Interviewer: This site on an archaeal DUF59 domain-containing protein mixes exposed hydrophobic side chains with histidine-bearing loops and charged residues. How can an antibody Fv cover the nonpolar surface while satisfying the polar groups beside it?

The target is: MSTRSYAKLQRQVAEVFANWQDPHGRGSLNENGDLKGIEISESGQIRMAINPAHPHCPCCLIDFRDLRTTLLKNKRINSVEINIIGIPANNRWANAINE

The starting Fv is: VH: QVQLVQSGAEVKKPGASVKVSCKASGYTFNFYAIHWVRQAPGQGLEWMGTILYLIGATNYAQKFQGRVSMTRDTSTSTVYMELSSLRYEDTAVYYCARLDPKRDPTTGRIYNAGLDYWGQGTLVTVSS VL: QSVLTQPASVSGSPGQSITISCTGTSSDVLSSNDVSWYQQHPGKAPKLMIYEVSERPSGVSSRFSGSKSGNTASLTISGLQAEDEADYYCFSDTGYSGAVFGGGTKLTVL

Modelled complex:
């Protein structure tokens, strides 16, 4: 995509994260420390690394699926992969989220 | 009409294991957790651990690490709790309880709704 | 030895209001909105009374209310009735270490 379109995409993604409130009342993704890394390609691919604070909570599992679904509503985003780190059963979490 | 029906009472000797079942019926199996909670005679509620039903991920109270195992069978809508190396102080009523996420109808956001459905309890007696 | 401390007992007369406290032993214990309260009558399974600090499930009387300030959650029962006599437990999701019940409070209605 163009430089201007890429900059707009980056701002739109940042706005989603700034307003994405934690289900446990721990603030937004920008504040709560759960988001450990993100890569946004110029082709509209997003890869994220999340360390959940509540690795046993079904609400967090649904919340990350909702986040992925919300990001995919943006026409400039072609794929979203949310990787789970720092907890047991990382792969089962990621499989359920990225389905 | 979610119901949690547990297996019957058990009498075990010290050093044995017990496996308690919790069969769920009702409409919502996808994104809930089953918590296991025990209560010794005359004592309060003690959290043992939880299992995420959809993916089988578990989290155990540190006190029970190495002695407790929680599993599920999605074909029968059943969750199991197995406690090994039983001691006299493991004599208790063992409950399963369901934690349901709720969706805020205004914002669409997900949050925990507490342990809203409880099984009837299973008495496990450890005696010689 | 719970990290959530409740008074062992509270009492009140019919028609009065009472409050049961639930205090974390450190500032991290009640840092989230994952506070729920359970009523237990003798020989019965616990019943959810309050979740998310202050929300009531369908079918729970508006006489029951919850709040949290700092590291203390509170359950308030107004208009006490004889059937309110029971044990009450707070419960919280503490993150990586899992979840925990308070030690419980016996409510006596005089």
């Amino acid at each position: 995509m163009s430089t201007r379109s890429y900059a707009k995409l980056q701002r739109q993604v940042a706005e989603v994260f700034a307003n994405w409130q934690d289900p446990h009342g721990r603030g937004s993704l920008n504040e709560n420390g759960d988001l450990k890394g993100i890569e946004i390609s110029e082709s509209g691919q997003i890869r994220m690394a999340i360390n959940p604070a509540h690795p046993h909570c079904p609400c967090c599992l649904i919340d990350f699926r909702d986040l992925r679904t919300t990001l995919l509503k943006n026409k400039r985003i072609n794929s979203v992969e949310i990787n789970i780190i720092g907890i047991p059963a990382n792969n089962r979490w990621a499989n359920a989220i990225n389905e | 009409q979610v119901q949690l029906v547990q297996s019957g009472a058990e009498v075990k000797k010290p050093g044995a294991s017990v496996k308690v079942s919790c069969k769920a019926s009702g409409y919502t199996f996808n994104f809930y957790a089953i918590h296991w909670v025990r209560q010794a005679p005359g004592q309060g509620l003690e959290w043992m651990g939880t299992i995420l039903y959809l993916i089988g991920a578990t989290n155990y109270a540190q006190k029970f690490q190495g002695r407790v195992s929680m599993t599920r069978d999605t074909s029968t809508s059943t969750v199991y709790m197995e406690l090994s190396s039983l001691r006299y102080e493991d004599t208790a009523v063992y409950y399963c309880a369901r934690l349901d996420p709720k969706r805020d109808p205004t914002t669409g956001r997900i949050y925990n709704a507490g342990l809203d459905y409880w099984g009837q309890g299973t008495l496990v007696t450890v005696s010689s | 030895q719970s990290v959530l401390t409740q008074p062992a007992s509270v009492s009140g007369s019919p028609g009065q209001s009472i409050t049961i406290s639930c205090t974390g032993t450190s500032s991290d214990v009640l840092s989230s909105n994952d506070v729920s309260w359970y009523q237990q009558h003798p020989g019965k399974a616990p019943k959810l009374m309050i979740y998310e600090v202050s929300e009531r499930p369908s079918g729970v009387s508006s006489r029951f209310s919850g709040s949290k300030s700092g590291n203390t959650a509170s359950l308030t029962i107004s208009g006490l009735q004889a059937e309110d006599e029971a044990d009450y437990y707070c419960f919280s999701d503490t993150g990586y270490s899992g979840a925990v019940f308070g030690g419980g409070t016996k409510l006596t209605v005089l």

Designer: Every structure and outcome here comes from computational prediction, with no laboratory measurement behind it. H: and L: mark the binder's heavy and light chains, target residues have no prefix, and numbering is sequential along each chain.

Interviewer: What does H:Arg109→His do? The CDR-H3 arginine only grazes Asp22 and Pro23.

Designer: Predicted binding is essentially unchanged, so the starting Fv remains the baseline. Histidine stays just as peripheral, though the H:Gly56 backbone hydrogen bond to Arg92 disappears.

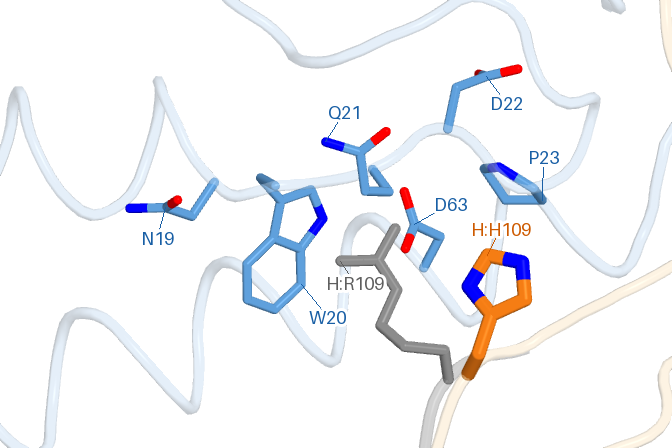
H:Arg109→His near Gln21, Asp22 and Pro23, with the old side chain gray, the new one orange and target residues blue. These views use one predicted model apiece and draw its polar contacts as dashes; a bond that most other predictions lack is treated as absent in the text.

Interviewer: And H:Phe31→Val/L:Ser32→Gly? The phenylalanine lies against Leu61, Ile62 and Arg65, while the serine brushes His24.

Designer: The pair is computed to be about neutral and is not kept. Valine meets Pro58 and Ile62, perhaps making up for the ring, while glycine stays marginal and L:Asn33 loses its backbone hydrogen bond to His24.

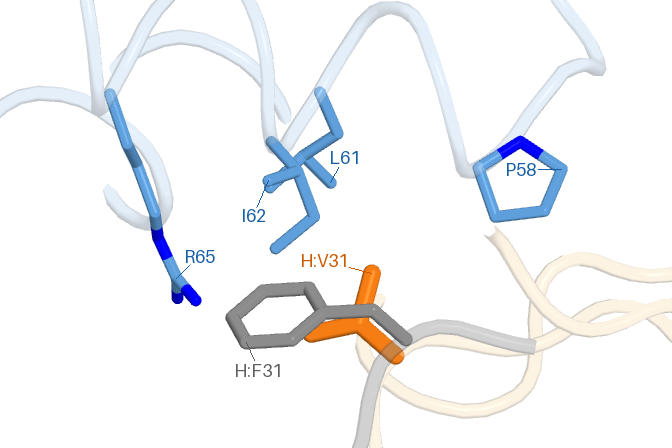
H:Phe31→Val with Pro58, Leu61, Ile62 and Arg65.

Interviewer: What about H:Ala33→Ile/H:Asn112→Lys, where alanine contacts Pro58 and asparagine contacts Cys59?

Designer: That brings a large predicted loss. Both replacements keep those partners, but the antibody shifts, losing the H:Thr50 contact and H:Asn59 hydrogen bond with His56. Extra bulk at either position may be responsible.

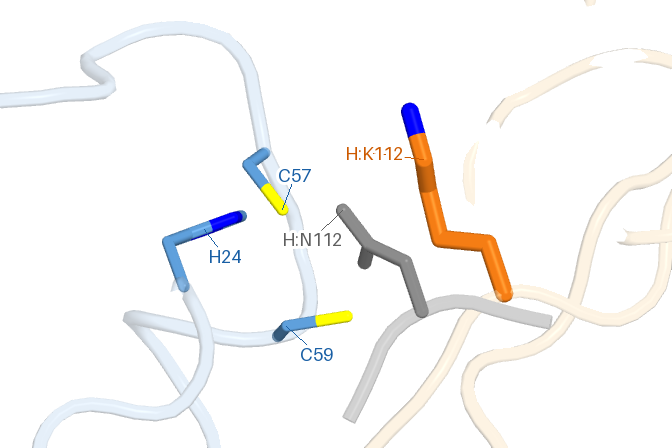
H:Asn112→Lys beside His24, Cys57 and Cys59.

Interviewer: How does H:Ala33→Ser fare at that same Pro58 contact?

Designer: It is predicted to boost binding and becomes the baseline. Serine rests on Pro58 as alanine does, with no new hydrogen bond to the target, so the contacts don't explain the gain.

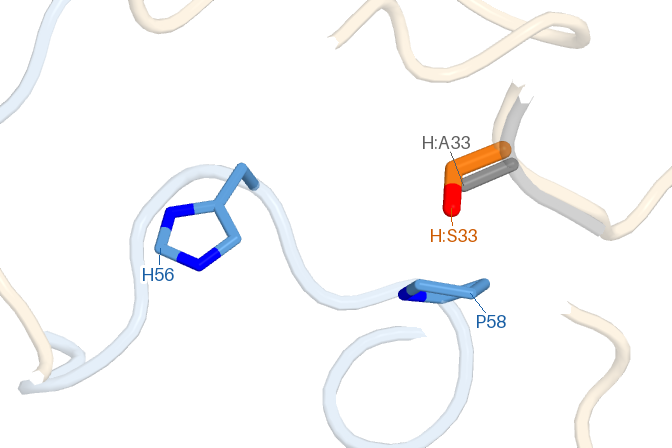
H:Ala33→Ser next to His56 and Pro58.

Interviewer: Take L:Asn33→Asp/L:Gly95→Glu. The asparagine leans on His24 and pairs with its backbone, and the glycine skims Ala53 through His56.

Designer: This design is a much poorer predicted binder. Aspartate keeps the backbone bond but leans on Gly25 instead, glutamate forms a salt bridge with Arg26, and H:Asn112 leaves Cys59. Stripping water from the added charges may cost more than the bridge returns.

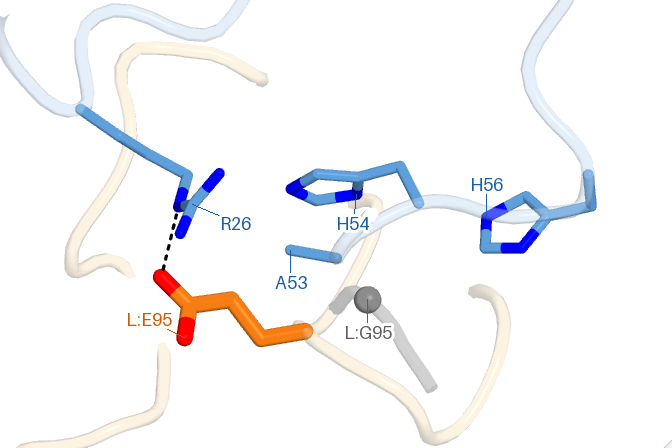
L:Gly95→Glu with Arg26, Ala53, His54 and His56.

Interviewer: What happens with H:Ile110→Phe/L:Tyr96→Gln? Isoleucine covers Cys59 and Ile62. Tyrosine lies on Pro55 and Ile87 and hydrogen-bonds to Asn51 and, backbone to backbone, Ala53.

Designer: Together they are computed to be unfavorable. Phenylalanine keeps the same partners, while glutamine adds a hydrogen bond to the Pro52 backbone but gives up Ile87. H:Asn59 also loses its bond to His56. Losing the tyrosine ring may matter, but neither mutation is isolated.

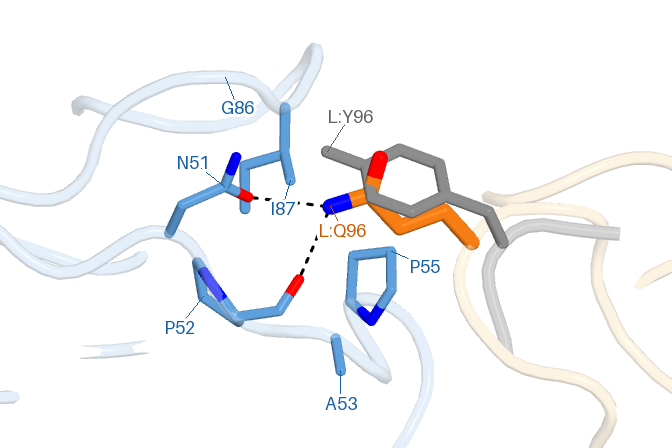
L:Tyr96→Gln among Asn51, Pro52, Ala53, Pro55 and Ile87.

Interviewer: In CDR-H2, leucine sits against Pro58 and Trp93. What follows from H:Leu52→Gln?

Designer: A predicted loss. Glutamine hydrogen-bonds to the Pro55 backbone and touches His56, abandoning Pro58 and Trp93. A polar bond seems a poor exchange for covering those rings.

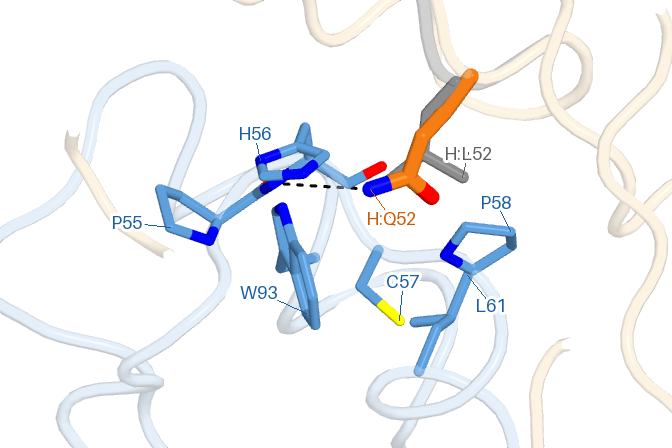
H:Leu52→Gln with Pro55, His56, Pro58 and Trp93.

Interviewer: And H:Phe31→Tyr/H:Tyr111→Arg? Phenylalanine still spans Leu61, Ile62 and Arg65, whereas the CDR-H3 tyrosine hardly reaches Cys59.

Designer: This is a better predicted binder, and both mutations join the baseline. H:Tyr31 preserves the ring contacts and adds a hydrogen bond to Arg65. H:Arg111 stays peripheral, but nearby H:Arg109 now meets Trp20 and forms a salt bridge with Asp63. The new hydroxyl, an adjusted CDR-H3 or both could account for the gain.

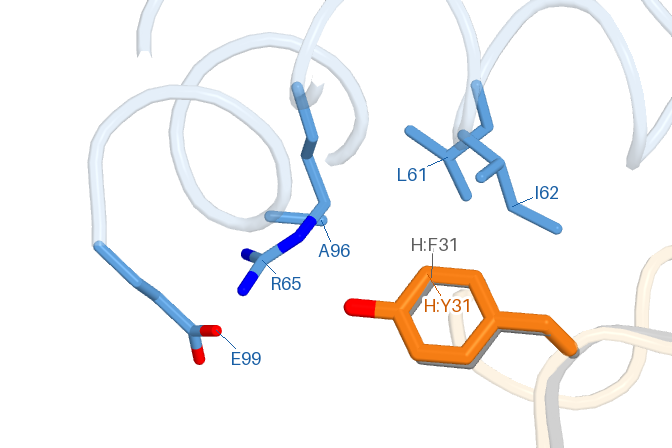
H:Phe31→Tyr against Leu61, Ile62 and Arg65.

Interviewer: Consider H:Ser33→Thr/L:Asp93→Met. Serine touches Pro58, and the CDR-L3 aspartate hydrogen-bonds to His54 and His56.

Designer: They are predicted to diminish binding sharply. Threonine retains Pro58, but methionine lies against His56 and Cys57 without the histidine hydrogen bonds. The bonds from H:Asn59 to His56 and L:Tyr96 to Ala53 also vanish. I suspect this broken polar network, although threonine may contribute.

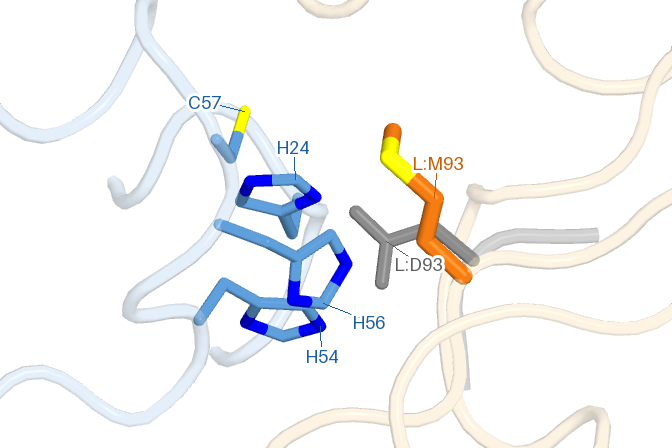
L:Asp93→Met near His54, His56 and Cys57.

Interviewer: What of L:Ser32→Lys/L:Asp34→Met? Serine only brushes His24, while aspartate hydrogen-bonds to it.

Designer: The result is a poorer predicted binder. Lysine reaches Arg26, and methionine touches His24 without the hydrogen bond. Either that missing bond or the closeness of like charges could be the cost.

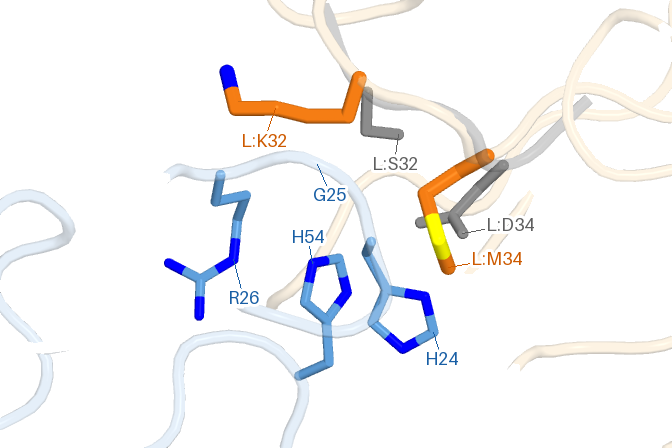
L:Ser32→Lys/L:Asp34→Met with His24, Gly25 and Arg26.

Interviewer: How about L:Asp93→Pro alone, replacing the partner of His54 and His56?

Designer: It is computed to be strongly unfavorable. Proline touches His54 but has no side-chain group for hydrogen bonding, and H:Asn59 and L:Tyr96 again lose their bonds to His56 and Ala53. This suggests that aspartate organizes the region, though proline may also distort the loop.

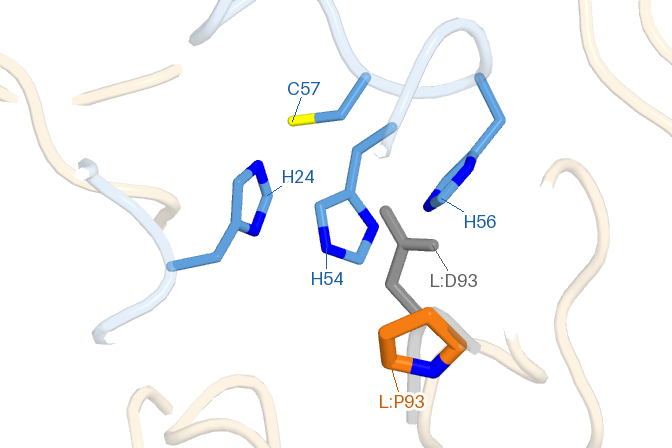
L:Asp93→Pro beside His54 and His56.

Interviewer: What does H:Arg103→Tyr do, given the arginine's salt bridge with Asp66?

Designer: It is predicted to diminish binding. Tyrosine contacts Asp66 and hydrogen-bonds to it, but a neutral hydroxyl probably cannot replace the attraction between opposite charges.

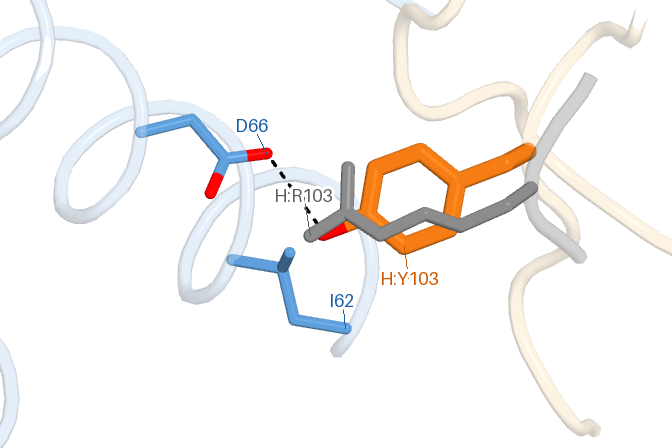
H:Arg103→Tyr with Ile62 and Asp66.

Interviewer: And H:Gly56→Asp/L:Ser32→His? In this baseline, glycine scarcely meets Arg92, and serine has only its faint His24 contact.

Designer: The pair gives a predicted gain and is carried forward. H:Asp56 hydrogen-bonds through its backbone to Arg92. L:His32 settles against Gly25 and Arg26 and bonds to the Gly25 backbone, while L:Asn33 and H:Asn112 gain contacts with His24. A closer fit to this loop may outweigh the loss of the L:Tyr96 bond to Ala53, but either mutation could be helping.

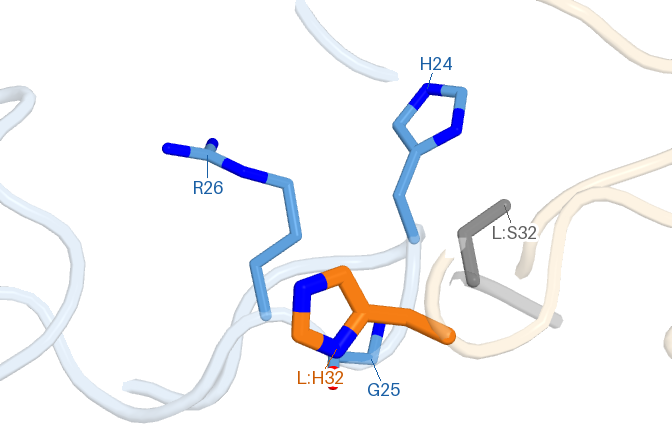
L:Ser32→His alongside His24, Gly25 and Arg26.

Interviewer: With that histidine on Gly25 and Arg26, what does L:His32→Glu do?

Designer: The predicted loss is large. Glutamate only grazes His24 and Arg26, forming no salt bridge, and L:Asn33 loses its hydrogen bonds to the Pro23 and His24 backbone. Histidine seems to help seat CDR-L1, and backbone bonds gained in CDR-L3 apparently don't compensate.

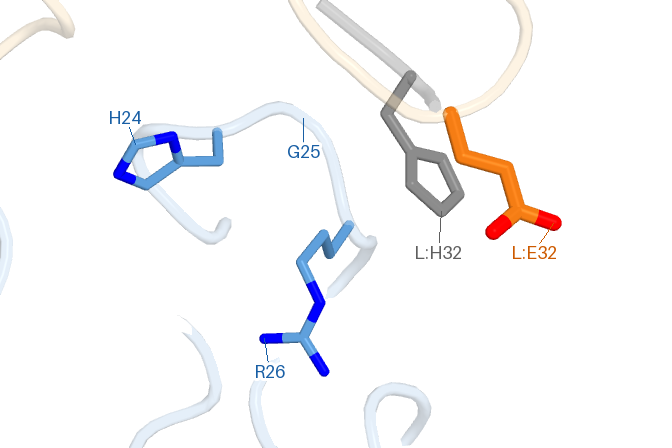
L:His32→Glu alongside His24, Gly25 and Arg26.

Interviewer: What about H:Leu52→Pro, at the contact with Pro58 and Trp93?

Designer: That design is a far poorer predicted binder. Proline misses both residues and hardly reaches His56, and the H:Ile55 backbone bond to Arg92 goes, along with some CDR-L1 hydrogen bonds. As with glutamine, lost hydrophobic contact is a likely cause, perhaps compounded by backbone strain.

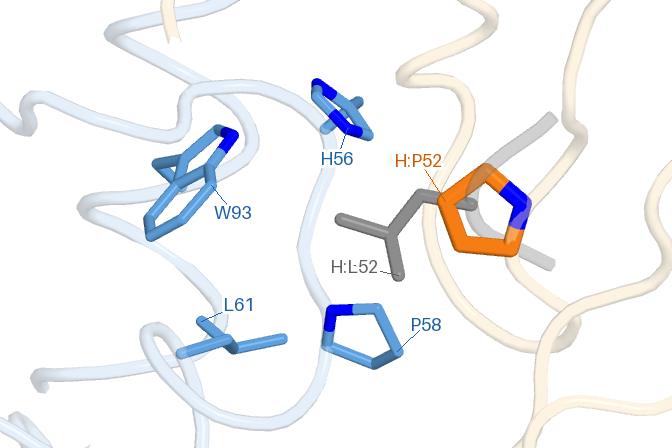
H:Leu52→Pro with His56, Pro58 and Trp93.

Interviewer: Which design is best overall?

Designer: The one carrying H:Phe31→Tyr/H:Ala33→Ser/H:Gly56→Asp/H:Tyr111→Arg/L:Ser32→His. It is a far better predicted binder than the starting Fv, with a confidently modelled interface.

Its sequence is: VH: QVQLVQSGAEVKKPGASVKVSCKASGYTFNYYSIHWVRQAPGQGLEWMGTILYLIDATNYAQKFQGRVSMTRDTSTSTVYMELSSLRYEDTAVYYCARLDPKRDPTTGRIRNAGLDYWGQGTLVTVSS VL: QSVLTQPASVSGSPGQSITISCTGTSSDVLSHNDVSWYQQHPGKAPKLMIYEVSERPSGVSSRFSGSKSGNTASLTISGLQAEDEADYYCFSDTGYSGAVFGGGTKLTVL

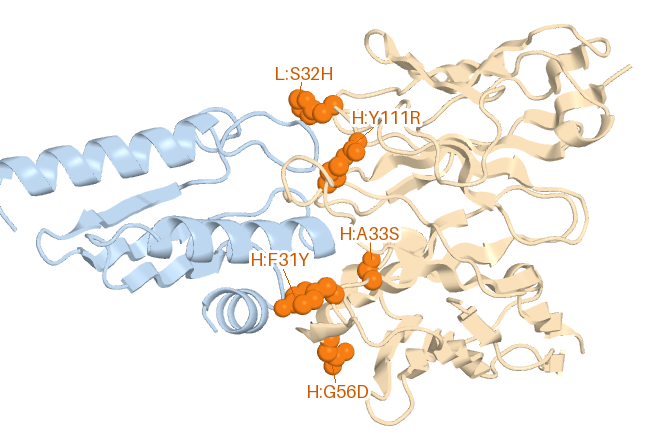
The final complex, with the target pale blue, the binder pale orange and side chains that differ from the start as orange spheres.

Interviewer: So what does this target want from a binder?

Designer: The predictions favor hydrophobic cover from the heavy chain, with H:Leu52 on Pro58 and Trp93 and a small serine at H:33 beside Pro58. H:Tyr31 suits Leu61, Ile62 and Arg65, though its gain is shared with H:Arg111 and valine appears tolerated there.

Around that patch, they favor specific polar partners: H:Arg103 for Asp66, L:Asp93 for His54 and His56, and L:His32, introduced together with H:Asp56, for Gly25 and Arg26. Paired mutations give weaker support for keeping L:Asp34 on His24 and L:Tyr96 on Pro55 and Ile87.

They disfavor proline at H:52 or L:93, glutamine at H:52 and glutamate at L:32. Combined bulk at H:33 and H:112 is also computed to be unfavorable, as are paired acids at L:33 and L:95. Overall, the predictions favor adding polar contacts while preserving the hydrophobic cover and the hydrogen bonds to the target's histidines.